Biochemist: A leucine on a loop offers a hydrophobic foothold on our target, the RES domain-containing protein from Owenweeksia hongkongensis. The binder is a nanobody, numbered sequentially along its chain.

The target sequence is: MKLYRITHPNHAYDISGMGAKLYGGRWNSEGKAVVYTASTISLAMLETMTHTDVEWLRKPFSLNILSIPDHLHIQKLTEDKLTSDWRNFPYSPSTVEYGDNWIDNRLTAILQVPSAVNSFESNFLLNPLHPDFYQIKVEEVKEIKFDLRLVL

The starting binder is: QVQLQESGGGLVQAGGSLRLSCAASERLDDNWIVGWFRQAPGREREFLAQIAFSDDRTYYAESVKDRTTISRDNAKNTVYLEMNNLNADDTGIYFCAAVDLESPPVEGGNAYWGQGTQVTVSS

A model of the two together, with the target as the first chain:
């Protein structure tokens, strides 16, 4: 299975989870290392647009293509189990707490979650603390640019 | 709703062994992962071991992997933790936890937890 993550070029190949650890996110508190990935390249681009100032979107980014071995277990959280405010910004405590607990209990390396950006697709969280994490590889990195009409 | 019951705790001599059981209230199918954790007084809960029901694949925390075995008995619907060469640092409450990969609970921090069983290691 392939997953997709867009980074600044200086952080190409970086799957440490340091960005999420420093700033928090929808599914983690500050201090919790976790890697956010998308199921598709287009979803990764949309997710990047929600977190990046428009002036920075005019610069090239790195598309990190991750390979996930088929035998790795994926824990699946579906939207019907979430509170009605789960899409909120600032982030709902319910999604942050769920992610924090998943990171800490380490029962799975991969958590599939609904995307707040596109409810028909999923994001995948990767836990660097899980023993299976070492099997997840950045297979390839490519330059990616946003179409200028998207960043006006 | 799955309920988990730990047993097999108690007082153990240093250098001794323990064998803990985690019995599930209903049959767990191949979608399940069961793990063992412990919590010493004043410390955070620590992962020890897990077993995946789909393929019986096991993982162990580095700190205990040399002396720890996780296993299961499907007929008894039970997961076991065996640990040898105990020392005082092994004292704490031992918990089992289970997750259904396709339908994880929202409550209980995305897993079903047992009540815990106390293990006390004396010198």
């Amino acid at each position: 299975m392939k997953l997709y993550r867009i980074t600044h070029p200086n952080h190409a190949y970086d799957i440490s989870g340091m960005g999420a650890k420093l700033y928090g996110g929808r599914w983690n508190s500050e201090g919790k290392a976790v890697v956010y990935t998308a199921s598709t390249i287009s979803l990764a681009m949309l997710e990047t647009m929600t977190h990046t100032d428009v002036e920075w979107l005019r610069k090239p980014f790195s598309l990190n293509i991750l390979s996930i071995p088929d035998h790795l277990h994926i824990q699946k959280l579906t939207e019907d189990k979430l509170t009605s405010d789960w899409r909120n910004f600032p982030y709902s405590p319910s999604t942050v707490e769920y992610g924090d607990n998943w990171i800490d209990n380490r029962l799975t390396a991969i958590l599939q979650v609904p995307s707040a950006v596109n409810s028909f697709e999923s994001n995948f969280l990767l836990n660097p603390l899980h023993p299976d994490f070492y099997q997840i590889k950045v297979e390839e990195v490519k330059e990616i640019k946003f179409d200028l009409r998207l960043v006006l | 709703q799955v309920q988990l019951q730990e047993s097999g705790g108690g007082l153990v001599q240093a250098g001794g062994s323990l064998r803990l059981s985690c019995a599930a209230s209903e049959r767990l199918d191949d979608n399940w992962i069961v793990g063992w954790f412990r919590q010493a007084p004043g410390r955070e809960r620590e992962f020890l071991a897990q077993i995946a029901f789909s393929d019986d694949r096991t993982y162990y925390a580095e700190s205990v992997k040399d002396r720890t075995t996780i296993s299961r008995d499907n007929a008894k619907n039970t997961v076991y933790l065996e640990m040898n060469n105990l020392n005082a640092d092994d004292t704490g409450i031992y918990f089992c936890a289970a997750v259904d990969l396709e339908s994880p609970p929202v409550e209980g921090g995305n897993a079903y937890w047992g009540q815990g069983t106390q293990v006390t290691v004396s010198s």

Structural biologist: That leucine is the target's L107, and binder residues F37, Q50 and V99 start out against it. All the structures and binding effects here are computed, not measured.

Biochemist: How would A111W, in CDR3, change the binder's engagement with the target?

Structural biologist: It greatly weakens predicted engagement. The alanine just brushes target N105 and L107, and with tryptophan the binder cannot be placed reliably. The large ring may not fit, though its contacts are unknown.

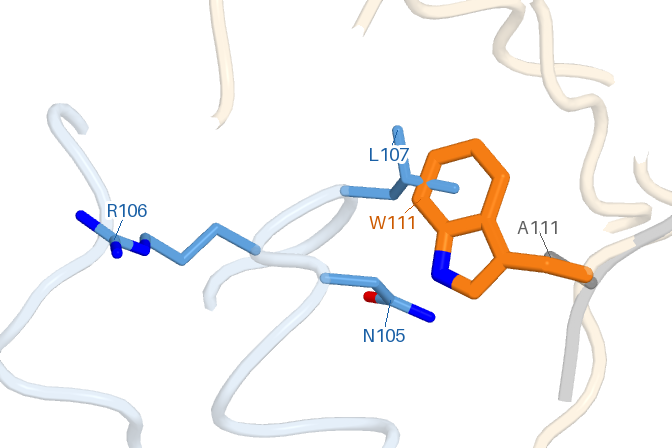
Binder swap A111W is overlaid on the earlier pose near target N105, R106 and L107, with the old side chain gray, the new one orange and target residues blue. Only one of the repeated predictions is pictured each time, with dashes for its possible hydrogen bonds; a bond that most other predictions lack is treated as absent in the text.

Biochemist: Tell me whether S54E, in CDR2, raises binding.

Structural biologist: It doesn't; predicted binding is flat. Serine and glutamate both only graze target H73, so the added length and charge seem to find no partner.

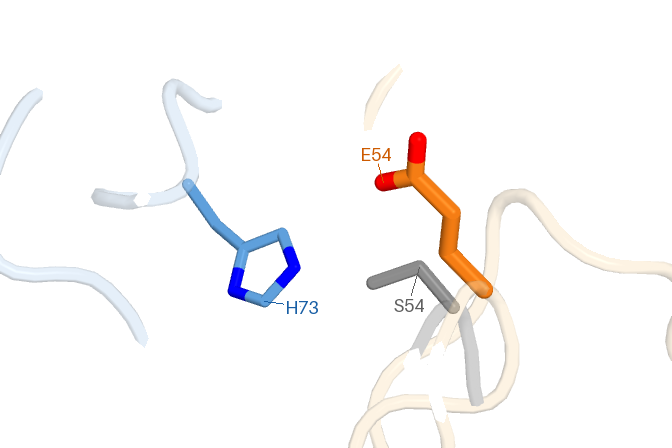
Binder swap S54E is shown beside target H73.

Biochemist: Following D55E next door, how does the mutant compare with the working design?

Structural biologist: It is predicted to bind comparably. Aspartate hardly reaches target H73, whereas the longer glutamate hydrogen-bonds to it. That bond brings no evident benefit, and D55 stays.

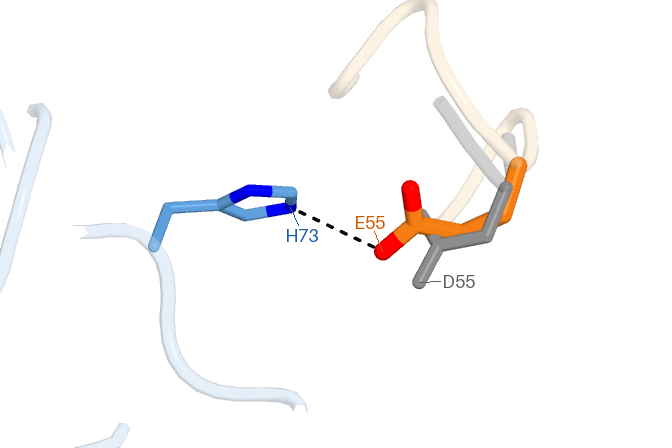
Binder swap D55E is shown with target H73.

Biochemist: What would S103P, in CDR3, do to engagement?

Structural biologist: It weakens modelled engagement. Serine skims target K76, while proline rests against target K81, and binder I33 gains contact with target L107. Added contacts don't explain a loss; perhaps proline restricts the loop unfavorably.

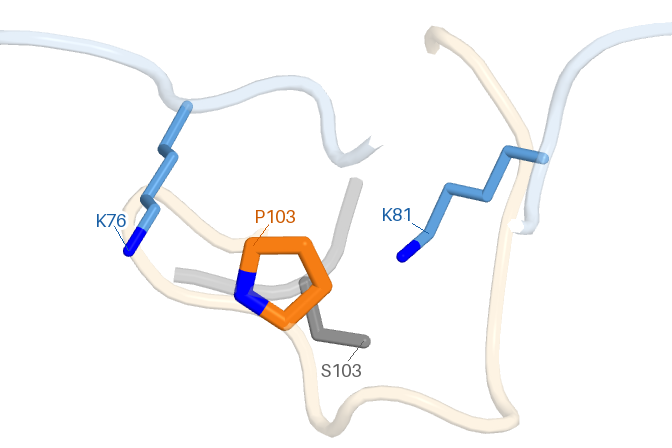
Binder swap S103P appears with target K76 and K81.

Biochemist: Does L101H, also in CDR3, raise binding?

Structural biologist: No, it sharply lowers predicted binding. Leucine lies against target H73 and Q75, and its backbone hydrogen-bonds to that of target K76. The histidine mutant has no trustworthy pose, so I can only infer that a polar ring is a poor substitute for leucine's nonpolar packing.

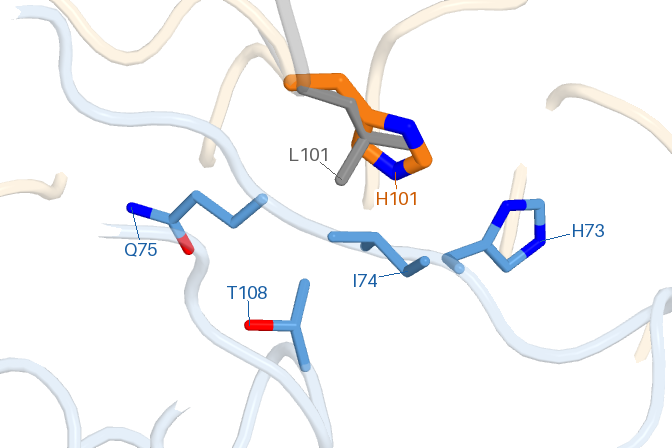
Binder swap L101H is shown among target H73, I74, Q75 and T108.

Biochemist: After V99E in the same loop, how does the binder compare?

Structural biologist: It is expected to bind far worse. Valine nestles against target Q75 and L107, whereas glutamate leaves the binder's placement uncertain. Burying a charge beside that leucine is probably costly. The starting sequence remains the working design.

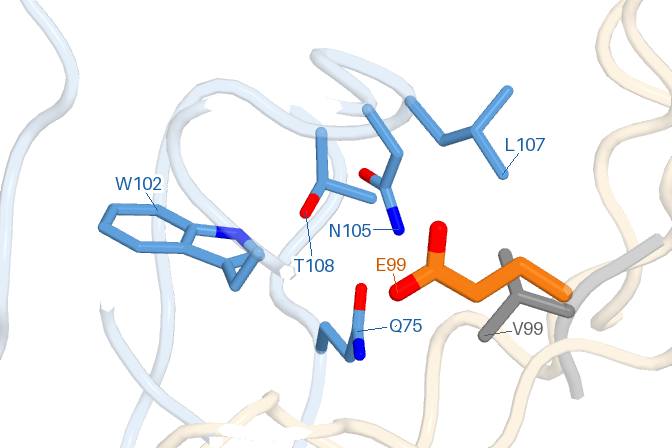
Binder swap V99E is overlaid on the earlier pose near target Q75, W102, N105, L107 and T108.

Biochemist: How would Y59Q, in CDR2, change engagement?

Structural biologist: It leaves predicted engagement about the same. Tyrosine lies along target H130, P131 and D132 and hydrogen-bonds to D132. Glutamine keeps that bond and the P131 contact, suggesting that the ring is dispensable. With nothing gained, tyrosine stays.

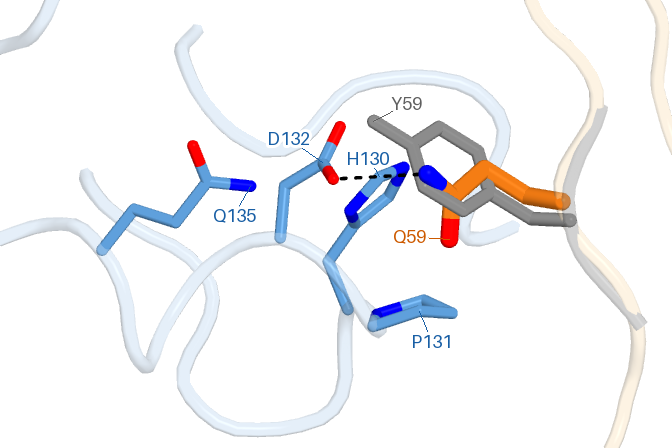
Binder swap Y59Q appears with target H130, P131, D132 and Q135.

Biochemist: Say whether V106T, in CDR3, raises binding.

Structural biologist: It does in the predictions, and this mutant becomes the working design. Valine has no lasting target contact, but threonine settles against target K81, and binder P104 gains packing against target L77 and Y98. Threonine is about valine's size with a hydroxyl replacing a methyl, which may suit the lysine's surroundings and let the loop sit closer.

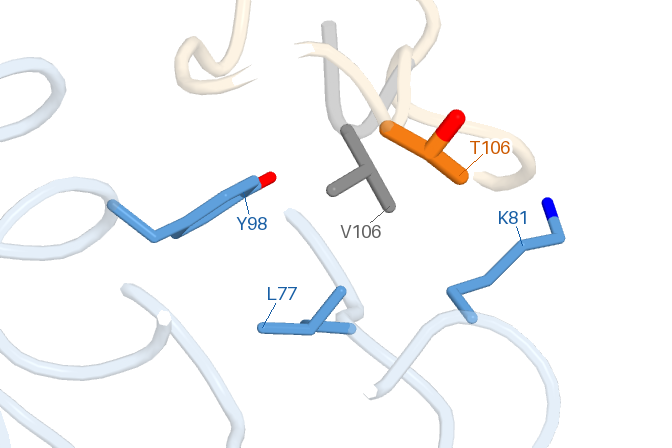
Binder swap V106T is shown with target L77, K81 and Y98.

Biochemist: Following D56G, in CDR2, how does the mutant compare with that new working design?

Structural biologist: Its computed binding is comparable. Neither aspartate nor glycine makes steady contact with the target, so this side chain appears to matter little. The swap isn't kept.

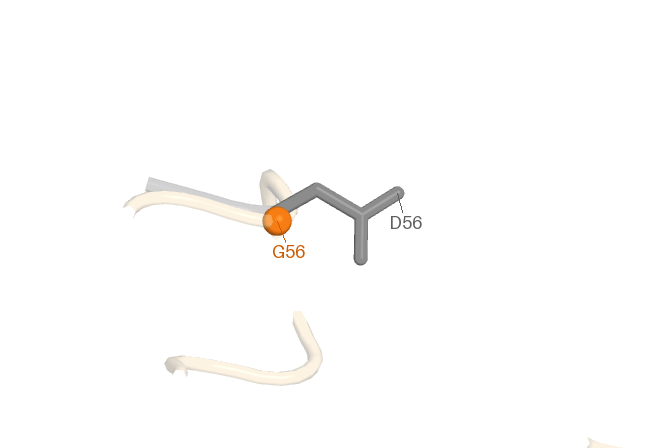
Binder swap D56G is shown with no target residue close enough to draw.

Biochemist: How would the neighboring swap R57N affect engagement?

Structural biologist: It weakens predicted engagement. In the working design, arginine only lightly touches target H71, D132 and Q135, and asparagine retains just a glancing contact with D132. Binder P104 also loses its packing with target Y98, and binder N110 its hydrogen bond to target Q75. Arginine's reach and positive charge near the acidic D132 may help seat the binder.

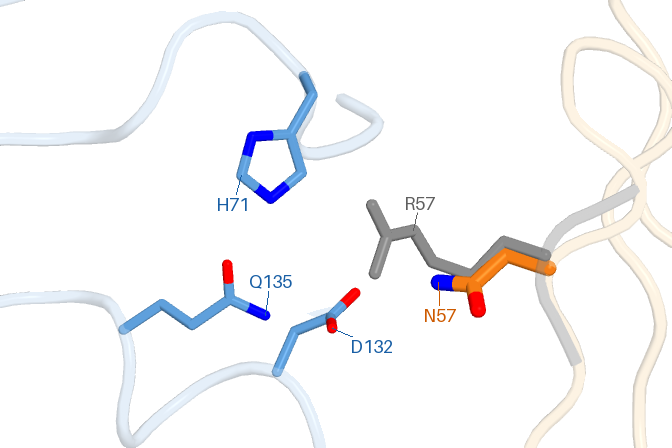
Binder swap R57N appears with target H71, D132 and Q135.

Biochemist: Back in CDR3, does L101K raise binding?

Structural biologist: It doesn't; predicted binding falls steeply. Lysine keeps leucine's backbone bond to target K76 and its packing with target H73, even adding a hydrogen bond to H73. But it no longer lies against target Q75, and the same contacts of binder P104 and N110 disappear. Taken with the histidine mutant, this suggests the position needs leucine's nonpolar shape more than a polar partner for H73.

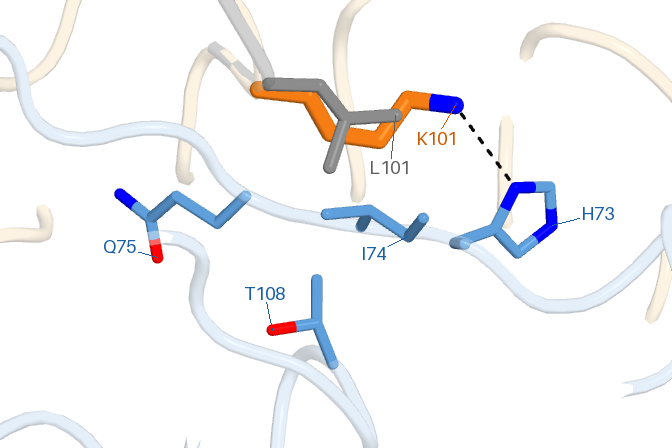
Binder swap L101K is shown among target H73, I74, Q75 and T108.

Biochemist: With T58I, in CDR2, how does the binder compare with the working design?

Structural biologist: It is predicted to bind far better, so T58I joins V106T in the working design. The contacts don't explain why: neither threonine nor isoleucine consistently touches the target, and binder N110 actually loses a hydrogen bond to target Q75. Isoleucine might steady CDR2 from within the nanobody, but that is conjecture.

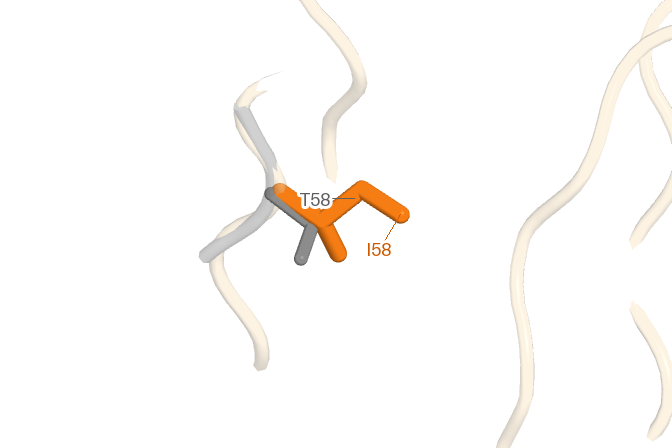
Binder swap T58I is shown with no target residue near enough to include.

Biochemist: How would I33L, in CDR1, change engagement?

Structural biologist: It greatly weakens modelled engagement. Isoleucine leans on target H73, while leucine meets target L107 instead. Binder A52, P104 and W113 gain contact with target H73, Q75 and N105, respectively, but binder F47, Q50 and Y59 lose their packing with target R106, L107 and H130. Merely moving a side-chain branch seems to shift the fit across the interface.

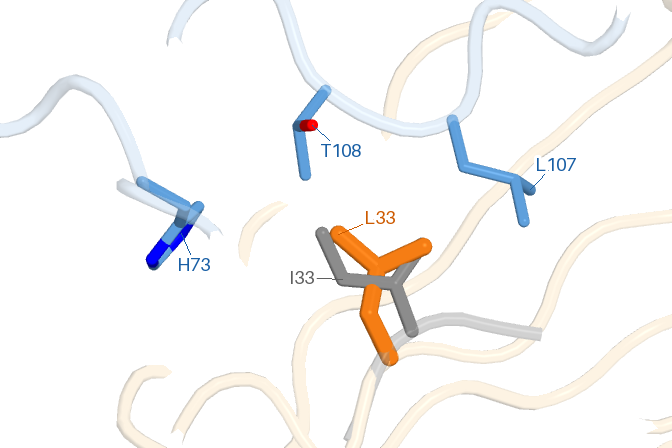
Binder swap I33L appears with target H73, L107 and T108.

Biochemist: Tell me whether D55E raises binding in the current working design.

Structural biologist: It doesn't; here it lowers predicted binding. Glutamate again turns a faint contact with target H73 into a hydrogen bond, but now binder S54 loses its own bond to H73. Binder A52 gains packing with that histidine, and binder N110 bonds to the backbone of target Y98, without making up the difference. The glutamate's bond brings no net gain in either background, and here it may displace a more useful one.

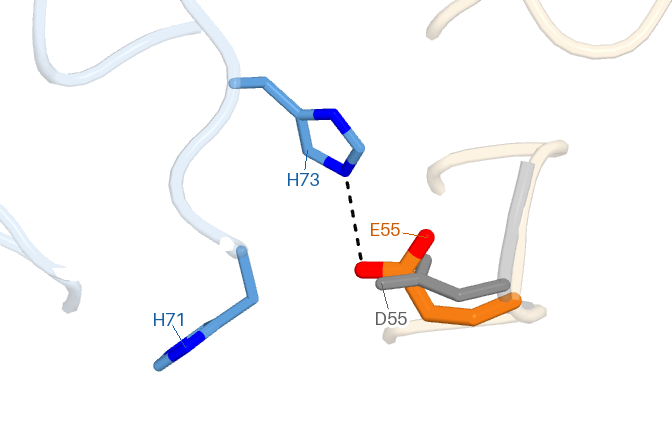
Binder swap D55E is shown with target H71 and H73.

Biochemist: Following G35T, in CDR1, how does the mutant compare?

Structural biologist: It is expected to bind far worse. Glycine and threonine both just graze target L107, but binder F37 and Q50 lose their packing against it, and binder N110 loses its backbone bond to target Q75. Instead, N110 meets L107, binder R45 bonds to target N105, and Q50 bonds to the backbone of target R106. The added bulk probably disturbs the cradle around L107.

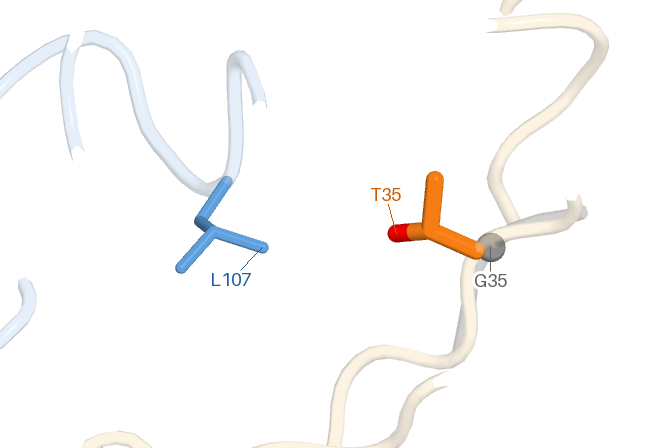
Binder swap G35T appears beside target L107.

Biochemist: Which design comes out best overall?

Structural biologist: The one carrying T58I and V106T. It is predicted to bind far better than the start, with a confidently modelled interface.

Its sequence is: QVQLQESGGGLVQAGGSLRLSCAASERLDDNWIVGWFRQAPGREREFLAQIAFSDDRIYYAESVKDRTTISRDNAKNTVYLEMNNLNADDTGIYFCAAVDLESPPTEGGNAYWGQGTQVTVSS

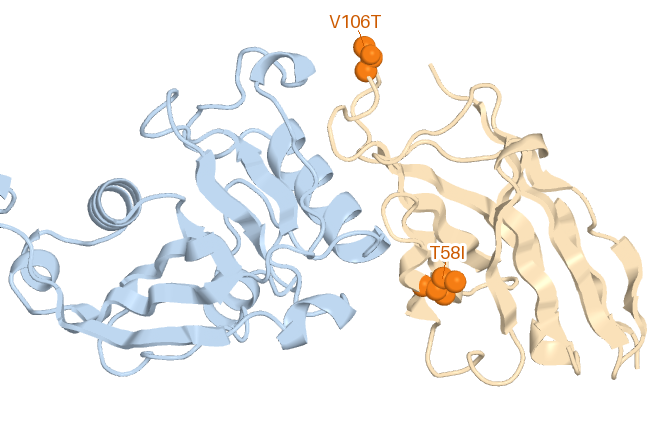
The whole final complex shows the target in pale blue and the binder in pale orange, with the side chains changed by T58I and V106T as orange spheres.

Biochemist: So what does this target want from a binder?

Structural biologist: The predictions favor a largely nonpolar cradle for target L107, built from binder F37, F47, Q50 and V99, with small residues at binder positions 35 and 111. They favor binder I33 and L101 against target H73, with S54 hydrogen-bonding to it and L101 pairing backbones with target K76.

Around that core, binder N110 rests against target Y98 and W102 and bonds to target Q75 and N105. Binder position 57 does better with arginine than asparagine, while 59 accepts tyrosine or glutamine as a partner for target D132. Threonine is favored at binder position 106, near where P104 meets target L77 and K81, and isoleucine at 58, though it makes no steady target contact.

The predictions argue against adding bulk or charge beside target L107, putting polar residues at binder position 101 or proline at 103, and changing the branching at 33. They also give no reward for an extra hydrogen bond to target H73 when it comes at the cost of existing contacts.